# A minibinder for a phage tail tube domain

The surface this binder covers has a helix on one side, loops bearing several glutamates on the other, and a small hydrophobic patch between them. It belongs to a lambda phage tail tube protein N-terminal domain-containing protein from Aeromonas. All structures and binding effects described here, however reasonable they look, are computed and have not been measured.

Target sequence: MTIEGTKPVKGAGTQLYMAAEVGEAKPNPATEGTVIRLADIKELTPPEMTAEEVEESYLDSDNPEWKEKEAGQIDPGQLSLTLAWKPADTTQRLLCNQLGQERRWFFIKYPNGAWDGFYGFVSSVGKSVQAKETITRSVKISLSGRQSPAESDWNPNA

Starting binder, 76 residues: SRREELIRRRVAAFEELERSGRADEEIALHAVLDLFEIFGDPALALREIRRLRRRYPSELMRSIENFLESAVRRSQ

Co-folded model of the target and the binder:
Amino acid sequence: MTIEGTKPVKGAGTQLYMAAEVGEAKPNPATEGTVIRLADIKELTPPEMTAEEVEESYLDSDNPEWKEKEAGQIDPGQLSLTLAWKPADTTQRLLCNQLGQERRWFFIKYPNGAWDGFYGFVSSVGKSVQAKETITRSVKISLSGRQSPAESDWNPNA
Amino acid sequence: SRREELIRRRVAAFEELERSGRADEEIALHAVLDLFEIFGDPALALREIRRLRRRYPSELMRSIENFLESAVRRSQ
Repeated sequence: MTIEGTKPVKGAGTQLYMAAEVGEAKPNPATEGTVIRLADIKELTPPEMTAEEVEESYLDSDNPEWKEKEAGQIDPGQLSLTLAWKPADTTQRLLCNQLGQERRWFFIKYPNGAWDGFYGFVSSVGKSVQAKETITRSVKISLSGRQSPAESDWNPNA
Repeated sequence: SRREELIRRRVAAFEELERSGRADEEIALHAVLDLFEIFGDPALALREIRRLRRRYPSELMRSIENFLESAVRRSQ
């Protein structure tokens, strides 16, 4: 792998893709025709994955003034984006039409060549209209199960 | 049927743009997506994009063709 994984990278040039096919089978986003590039992204917020905290309380705890906690399930979170609204853009139209549809893979390609993969569904579409601002579409993608972060392809022994 | 007549009119409208040289890739994709989304006919949308990709070849046309193939498989 020729990715510059050891250096900081600026966010300009980050790209978002939607898999052409639904389902758990993860496509290779570098293969022609497997993904649809979503144009005119103004803002992209990758998901924040969070483990649930499960409180444990025991009558015979050694330190009863302190809460004991264990990790629960990992919530993969959601992916959020805003687009400059273009009603004639077919990829924006297609993305918004996926609201509430079956889960599929989405990919973020970062400027250093790294790929994050996210499995989920479009759970929210919106529009923001303010007198002096470009009209934007807001889209949220709720994620499900194990995700495919860029770090999973990193090999420290290479 | 009424639905079939509306579909024929939509297709005919696009074909007129093609004959007059006023169609491009984006107009073609909108016609295809109308068949898929508005008329709910993924099989017809797939047939149309397969015809159109020869005239408007692009990675986007290929990707949307693959999207429609998946949609047809799901509808059985």

The binder's helix 2 lies against the target's helix, where binder Asp34 and Glu37 form salt bridges with target Arg93. Its helix 4 runs past target Glu32 and Gly33 toward the loop holding Glu21 and Val22. From that helix, binder Phe67 reaches the patch formed by target Ala20, Ile36 and Leu94.

Each step introduces mutations into the best binder so far, called the parent, and is judged against it.

## Along the two contact helices

What does D34P+S70T do to the starting design? Predicted binding is greatly reduced, and neither mutation is kept. In the parent, binder Asp34 pairs with target Arg93, and binder Ser70 rests against target Glu21. The variant cannot be placed reliably on the target, so its contacts are unknown. Proline removes the charge and may disturb helix 2, although the branched threonine could also contribute.

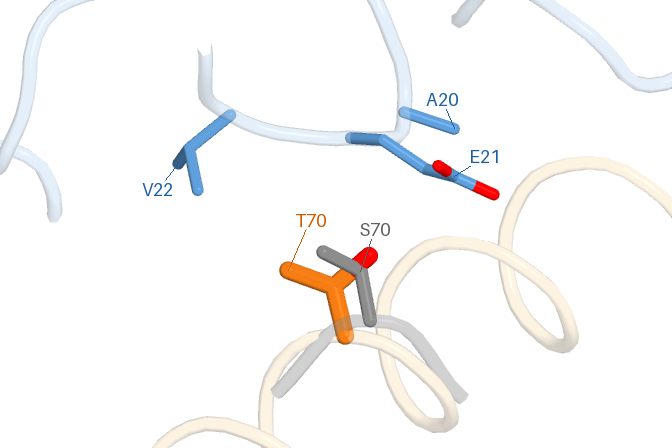
S70T beside target Ala20, Glu21 and Val22, with the old side chain in gray, the new one in orange and target residues in blue. Each close-up shows one of several predicted models, with close polar atoms joined by dashes; a bond that most other predictions lack is treated as absent in the text.

How does I27Q+S63A fare? It is expected to help, and the variant becomes the parent. Binder position 27, in helix 2, makes no lasting contact with either side chain. In helix 4, Ala63 still touches target Gly33 but gives up serine's hydrogen bond to the backbone of target Val35. The contacts do not explain the gain, though alanine's preference for helices may play a part.

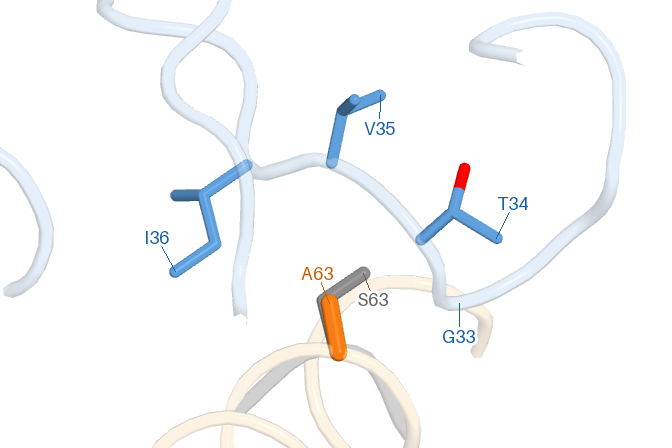
S63A with target Gly33, Thr34, Val35 and Ile36.

What follows from F36V+A63K? A large reduction in predicted binding follows, so the parent stays. Binder Phe36, in helix 2, lies against target Asn97 in the parent, while binder Ala63 sits by target Gly33. No dependable arrangement emerges for the variant. Lysine may be too long for alanine's place, and valine is both shorter than phenylalanine and less suited to a helix.

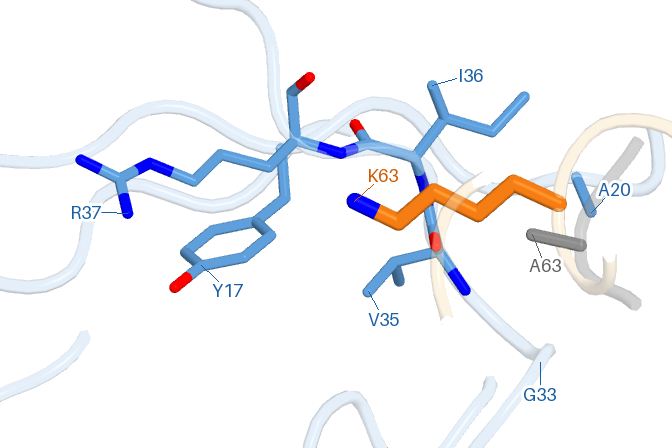
A63K, with the variant laid onto the parent's pose, near target Ala20, Gly33, Val35 and Ile36.

And D34W+A63Y? This pair is expected to hurt badly and is dropped. Tryptophan cannot reproduce the salt bridge from binder Asp34 to target Arg93, and tyrosine puts a large ring where a methyl group meets target Gly33. Lost attraction and crowding are both plausible, but the modelled complex is too uncertain to show either.

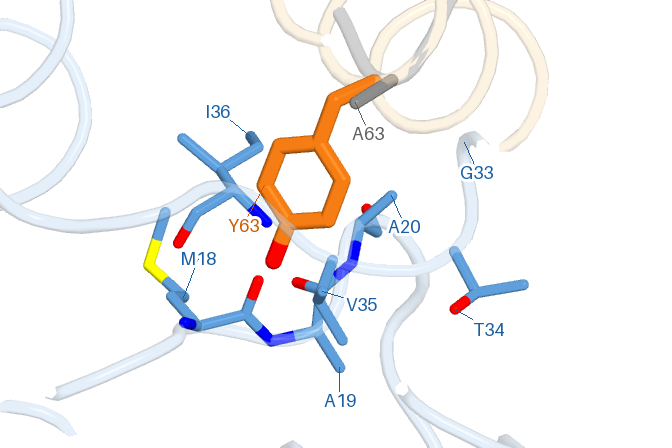
A63Y, superimposed on the parent's pose, with target Met18 to Ala20 and Gly33 to Ile36.

## The target's helix and the hydrophobic patch

Does L33F+R74E make a difference? Predicted binding is essentially unchanged, and the parent is retained. Binder Leu33 touches target Thr90, Arg93 and Leu94, whereas phenylalanine covers Arg93, Leu94 and Asn97, further along the same helix. In helix 4, Glu74 stays against target Val22 but loses arginine's salt bridge to target Glu102. It also removes a positive charge near target Arg104, so the effects may offset each other. Nearby, binder Ile64 trades target Leu94 for Ile36, which binder Phe67 no longer touches.

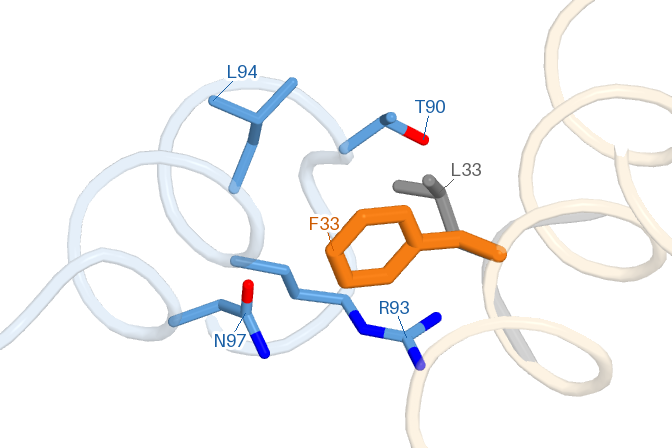
L33F against target Thr90, Arg93, Leu94 and Asn97.

What happens with D34W+F36N? Predicted binding is reduced, and the variant is set aside. Neither new side chain keeps a regular contact, so the salt bridge to target Arg93 and the ring's contact with target Asn97 both disappear. Binder Leu33 also leaves target Thr90 and Arg93, and binder Phe67 leaves target Ile36. A new hydrogen bond from binder Glu37 to target Asn97 apparently cannot make up for this looser fit.

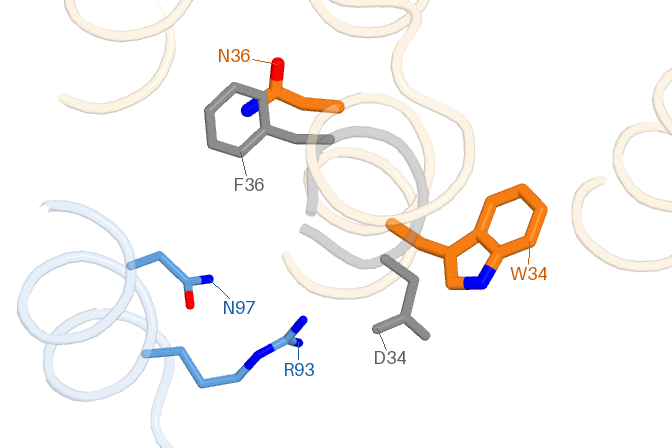
D34W+F36N with target Arg93 and Asn97.

How does F36L+F67L compare with the parent? It leaves predicted binding about the same and is not adopted. Binder Leu36 falls short of target Asn97. Binder Leu67 keeps target Ala20 and Leu94 but loses the ring's contacts with Ile36, Gln98 and Arg104. Meanwhile, binder Leu60 meets target Ile36 and binder Glu37 hydrogen-bonds to target Asn97, suggesting that neighbours can cover some of the surface the rings vacate.

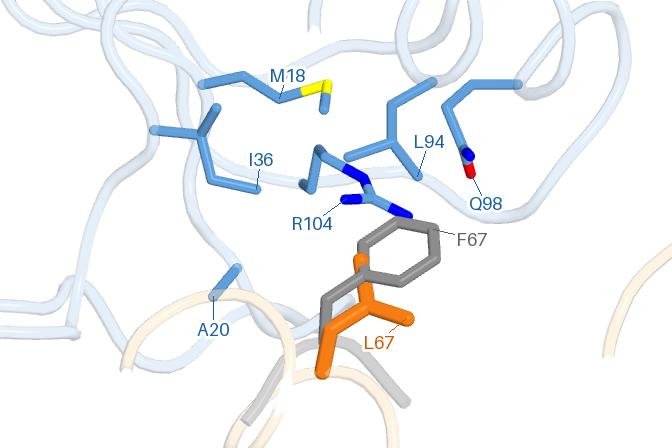
F67L among target Met18, Ala20, Ile36, Leu94, Gln98 and Arg104.

What is the effect of L33E+E37R? These mutations are expected to hurt, and the parent stands. Binder Glu33 gains a salt bridge to target Arg93 but lacks leucine's contacts with target Thr90 and Leu94. Binder Arg37 puts a like charge beside Arg93 in place of an opposite one, and the bridge from binder Asp34 is lost too, as is that between binder Arg74 and target Glu102. An acid at position 33 seems a poor exchange for the original arrangement.

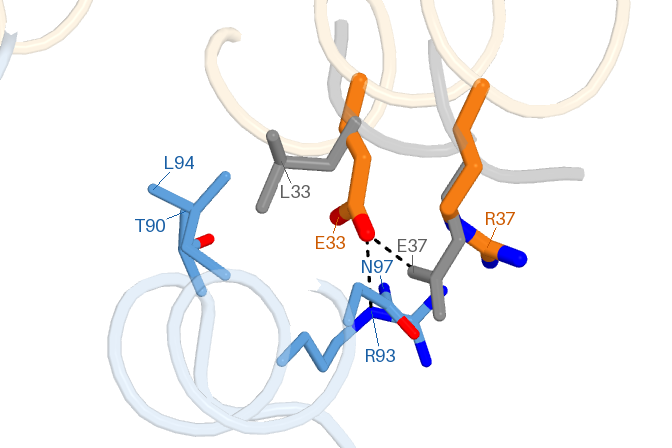
L33E+E37R facing target Thr90, Arg93, Leu94 and Asn97.

## Around the target's Glu32 and Gly33

Where does E59M+A63L lead? Predicted binding is sharply reduced, so both mutations are discarded. Methionine removes the negative charge that binder Glu59, in helix 4, holds near target Glu32, while leucine enlarges the side chain facing target Gly33. The variant has no trustworthy placement. Crowding at binder position 63 would fit the earlier results with lysine and tyrosine.

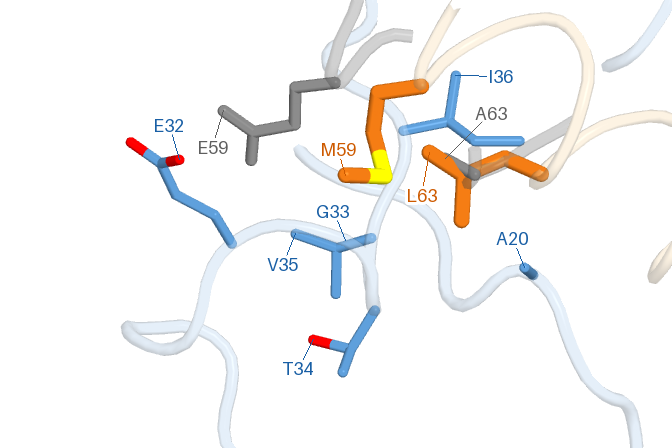
E59M+A63L near target Ala20 and Glu32 to Ile36.

What about D34K+E59N? It is expected to hurt greatly and is not carried forward. Binder Asn59 still touches target Glu32, now without like charges meeting. Binder Lys34, however, loses the salt bridge to target Arg93 and finds no stable partner, and binder Phe67 loses target Arg104. Reversing the charge near Arg93 is the likelier cause, though this step does not separate the two mutations.

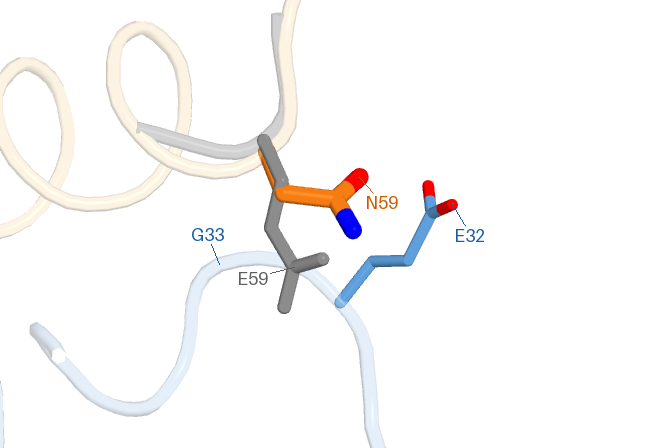
E59N next to target Glu32 and Gly33.

How does the design respond to F36N+S70K? Its predicted binding is much reduced, leaving the parent in place. Binder Asn36 lacks the ring's contact with target Asn97, and binder Lys70 lies on target Val22 where serine lay on Glu21. Binder Glu26 gains hydrogen bonds to the backbone of target Asp89 and Thr90. However, binder Leu33 and Ile64 both leave target Leu94, and binder Phe67 leaves target Ile36. Thinner coverage of the hydrophobic patch may outweigh the added polar contacts.

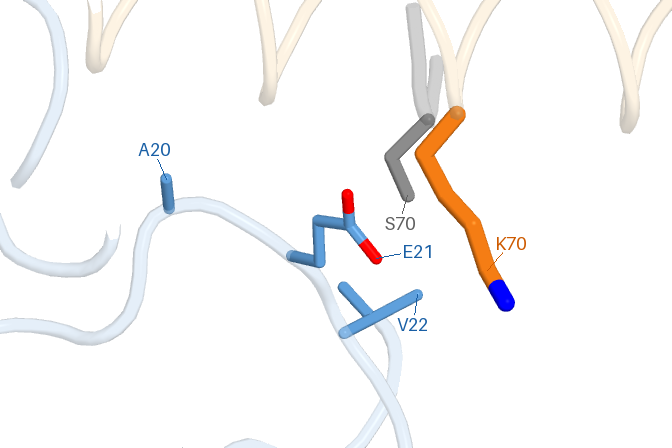
S70K beside target Ala20, Glu21 and Val22.

Does E59M+R62Y shift the balance? Predicted binding stays about level, and the parent remains. Binder Met59 touches target Glu32 without glutamate's charge. One helical turn away, binder Tyr62 covers both target Glu32 and Gly33, where arginine touches only Gly33. Since methionine is tolerated here, A63L becomes the stronger suspect in the earlier E59M+A63L step.

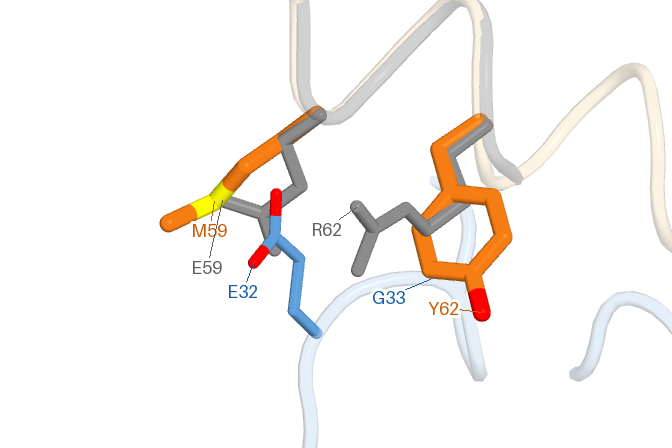
E59M+R62Y over target Glu32 and Gly33.

What comes of E37S+A63Q? A severe reduction in predicted binding rules the pair out. Serine has neither the reach nor the charge that binder Glu37 offers target Arg93, and glutamine needs more room than alanine beside target Gly33. Either could matter, and the binder's position is too uncertain for new contacts to be read.

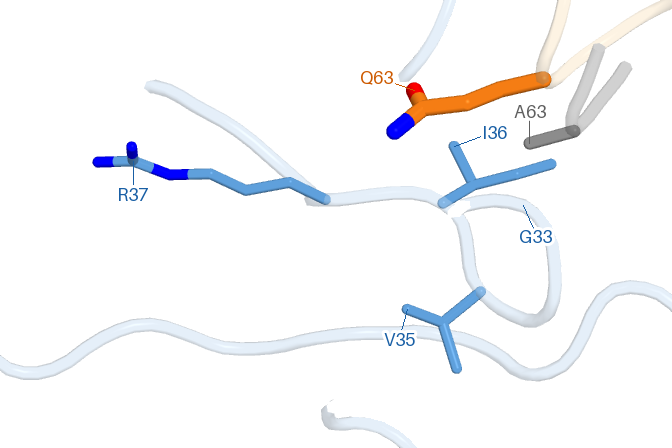
A63Q with target Gly33, Val35, Ile36 and Arg37.

How does R62L+E69R turn out? Predicted binding is improved, and both helix 4 mutations pass into the new parent. Binder Leu62 lies across target Glu32 and Gly33, extending arginine's contact with Gly33. Tyrosine made the same contacts without a gain, so they are not a full explanation. Binder position 69 has no persistent contact before or after, but a positive charge there might suit the target's acidic loops from a distance.

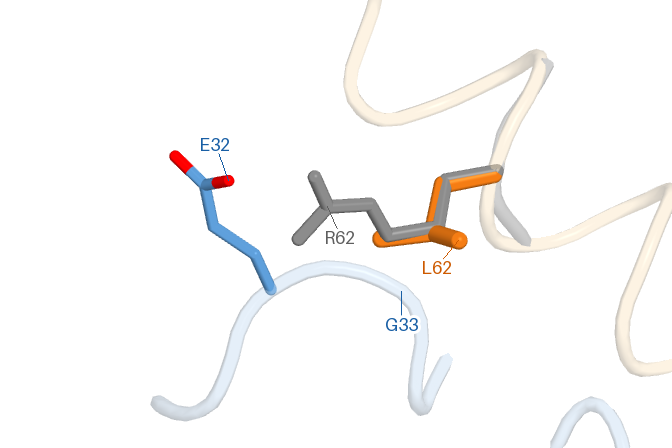
R62L alongside target Glu32 and Gly33.

What does E37K+L62A do to this parent? The pair is expected to hurt considerably and is rejected. Binder Lys37 rests against target Asn97, and glutamate's salt bridge to target Arg93 is gone. Binder Ala62 keeps target Glu32 but no longer reaches Gly33, while binder Phe67 loses target Arg104. The charge reversal is a plausible cause, in line with the step containing E37R, although the smaller side chain at 62 may add to it.

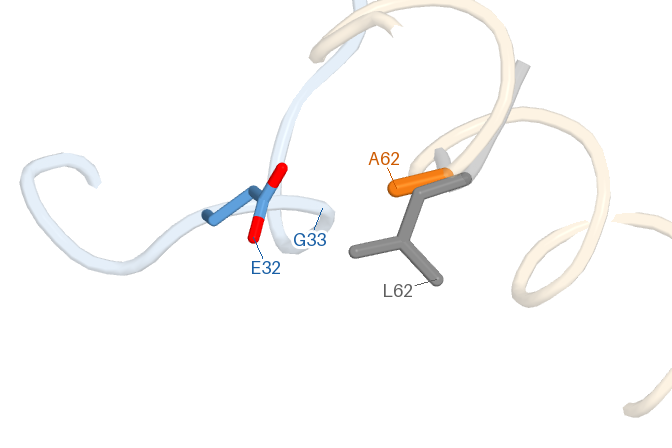
L62A near target Glu32 and Gly33.

And if the pair is E37K+A63Y? Predicted binding is again greatly reduced, and the parent is kept. Binder Lys37 gives up the bridge to target Arg93 and only grazes Asn97. Binder Tyr63 spreads well beyond alanine's contact with target Gly33, touching Ala19, Ala20 and Gly33 to Ile36 and hydrogen-bonding to the backbone of Met18 and Ala19. But the whole binder shifts, and its Leu29, Leu33 and Phe67 lose target Thr90, Arg93 and Ile36, respectively. The ring's new contacts may come at the expense of the wider fit.

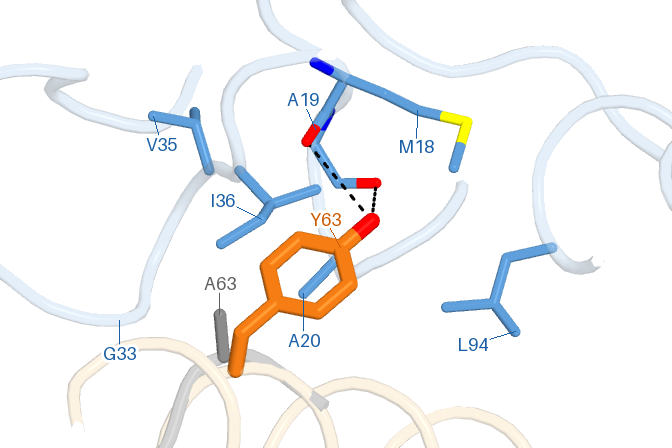
A63Y among target Met18, Ala19, Ala20, Gly33, Val35, Ile36 and Leu94.

## The edge at the target's Glu21 and Val22

What changes with L62S+R74Q? Predicted binding is practically unchanged, so neither mutation is taken up. Binder Ser62 replaces leucine's contacts with a hydrogen bond to target Glu32. Binder Gln74 still touches target Val22 and Glu102, with neither the salt bridge to Glu102 nor the like charge near Arg104. Both positions appear adaptable, and tolerance of a small residue at 62 points toward E37K as the main problem in E37K+L62A.

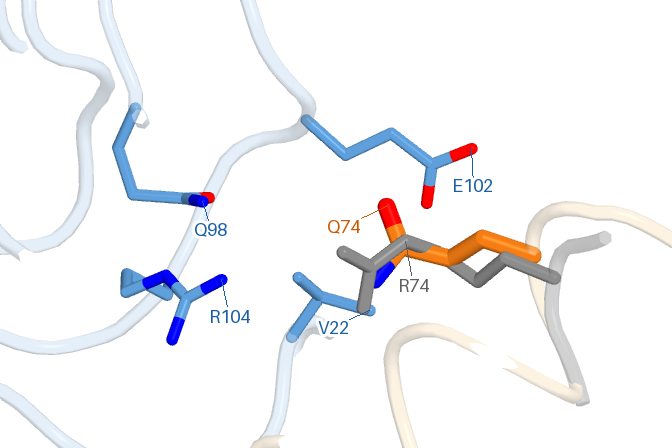
R74Q with target Val22, Gln98, Glu102 and Arg104.

What is the result of H30Q+S70D? It is expected to help, and both mutations are kept. In helix 2, binder Gln30 loses histidine's hydrogen bond to the backbone of target Ala88 and only brushes the surface. Binder Asp70 keeps serine's contact with target Glu21 and adds a hydrogen bond to the backbone of Val22, while binder Ile64 gains target Ile36. These additions may outweigh the like charges now close together and the loss of binder Arg73's salt bridge to target Glu21. Neither mutation can be credited alone.

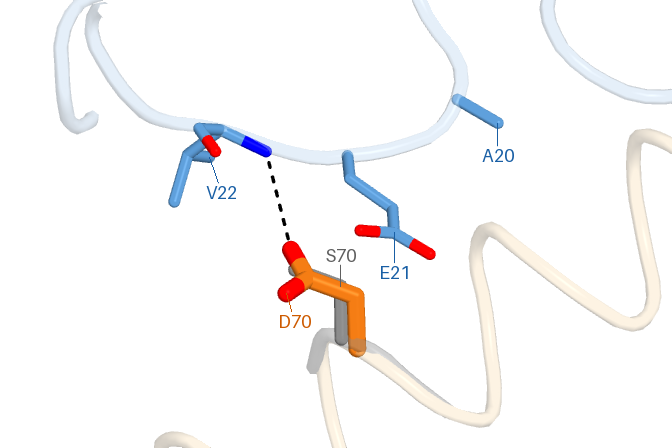
S70D beside target Ala20, Glu21 and Val22.

## The whole interface

The best design overall carries I27Q+H30Q+R62L+S63A+E69R+S70D. Its predicted binding is greatly improved over the start, and its interface is modelled with confidence.

Final binder sequence: SRREELIRRRVAAFEELERSGRADEEQALQAVLDLFEIFGDPALALREIRRLRRRYPSELMLAIENFLRDAVRRSQ

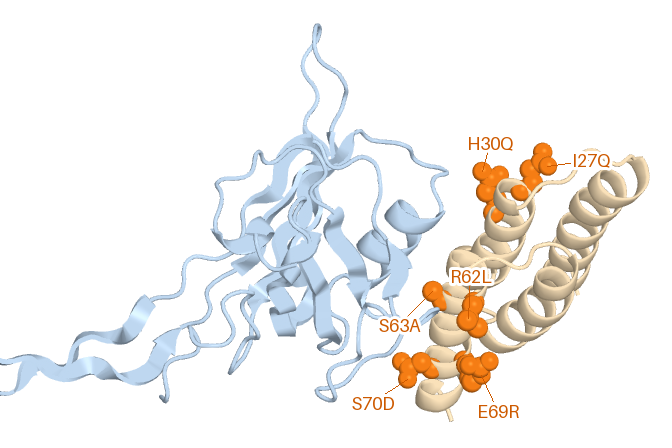
The final complex, with the target in pale blue, the binder in pale orange and side chains that differ from the start as orange spheres.

Because the mutations come in pairs, preferences at single positions are inferences. The predictions most consistently favor acidic side chains at binder positions 34 and 37, facing target Arg93, and a very small one at 63, facing target Gly33. They also favor keeping binder Leu29, Leu33, Ile64 and Phe67 over the surface running from target Thr90 and Leu94 to Ile36 and Ala20. Binder positions 33, 36 and 67 appear to accept either leucine or phenylalanine.

At the edge, the favored design has aspartate at binder position 70, reaching the backbone of target Val22, along with leucine at 62 and arginine at 69. Positions 59, 62 and 74 nevertheless allow varied chemistry. The predictions argue against replacing either acid at 34 or 37, enlarging position 63, putting asparagine or valine at 36, or adding contacts that pull the binder off the hydrophobic patch.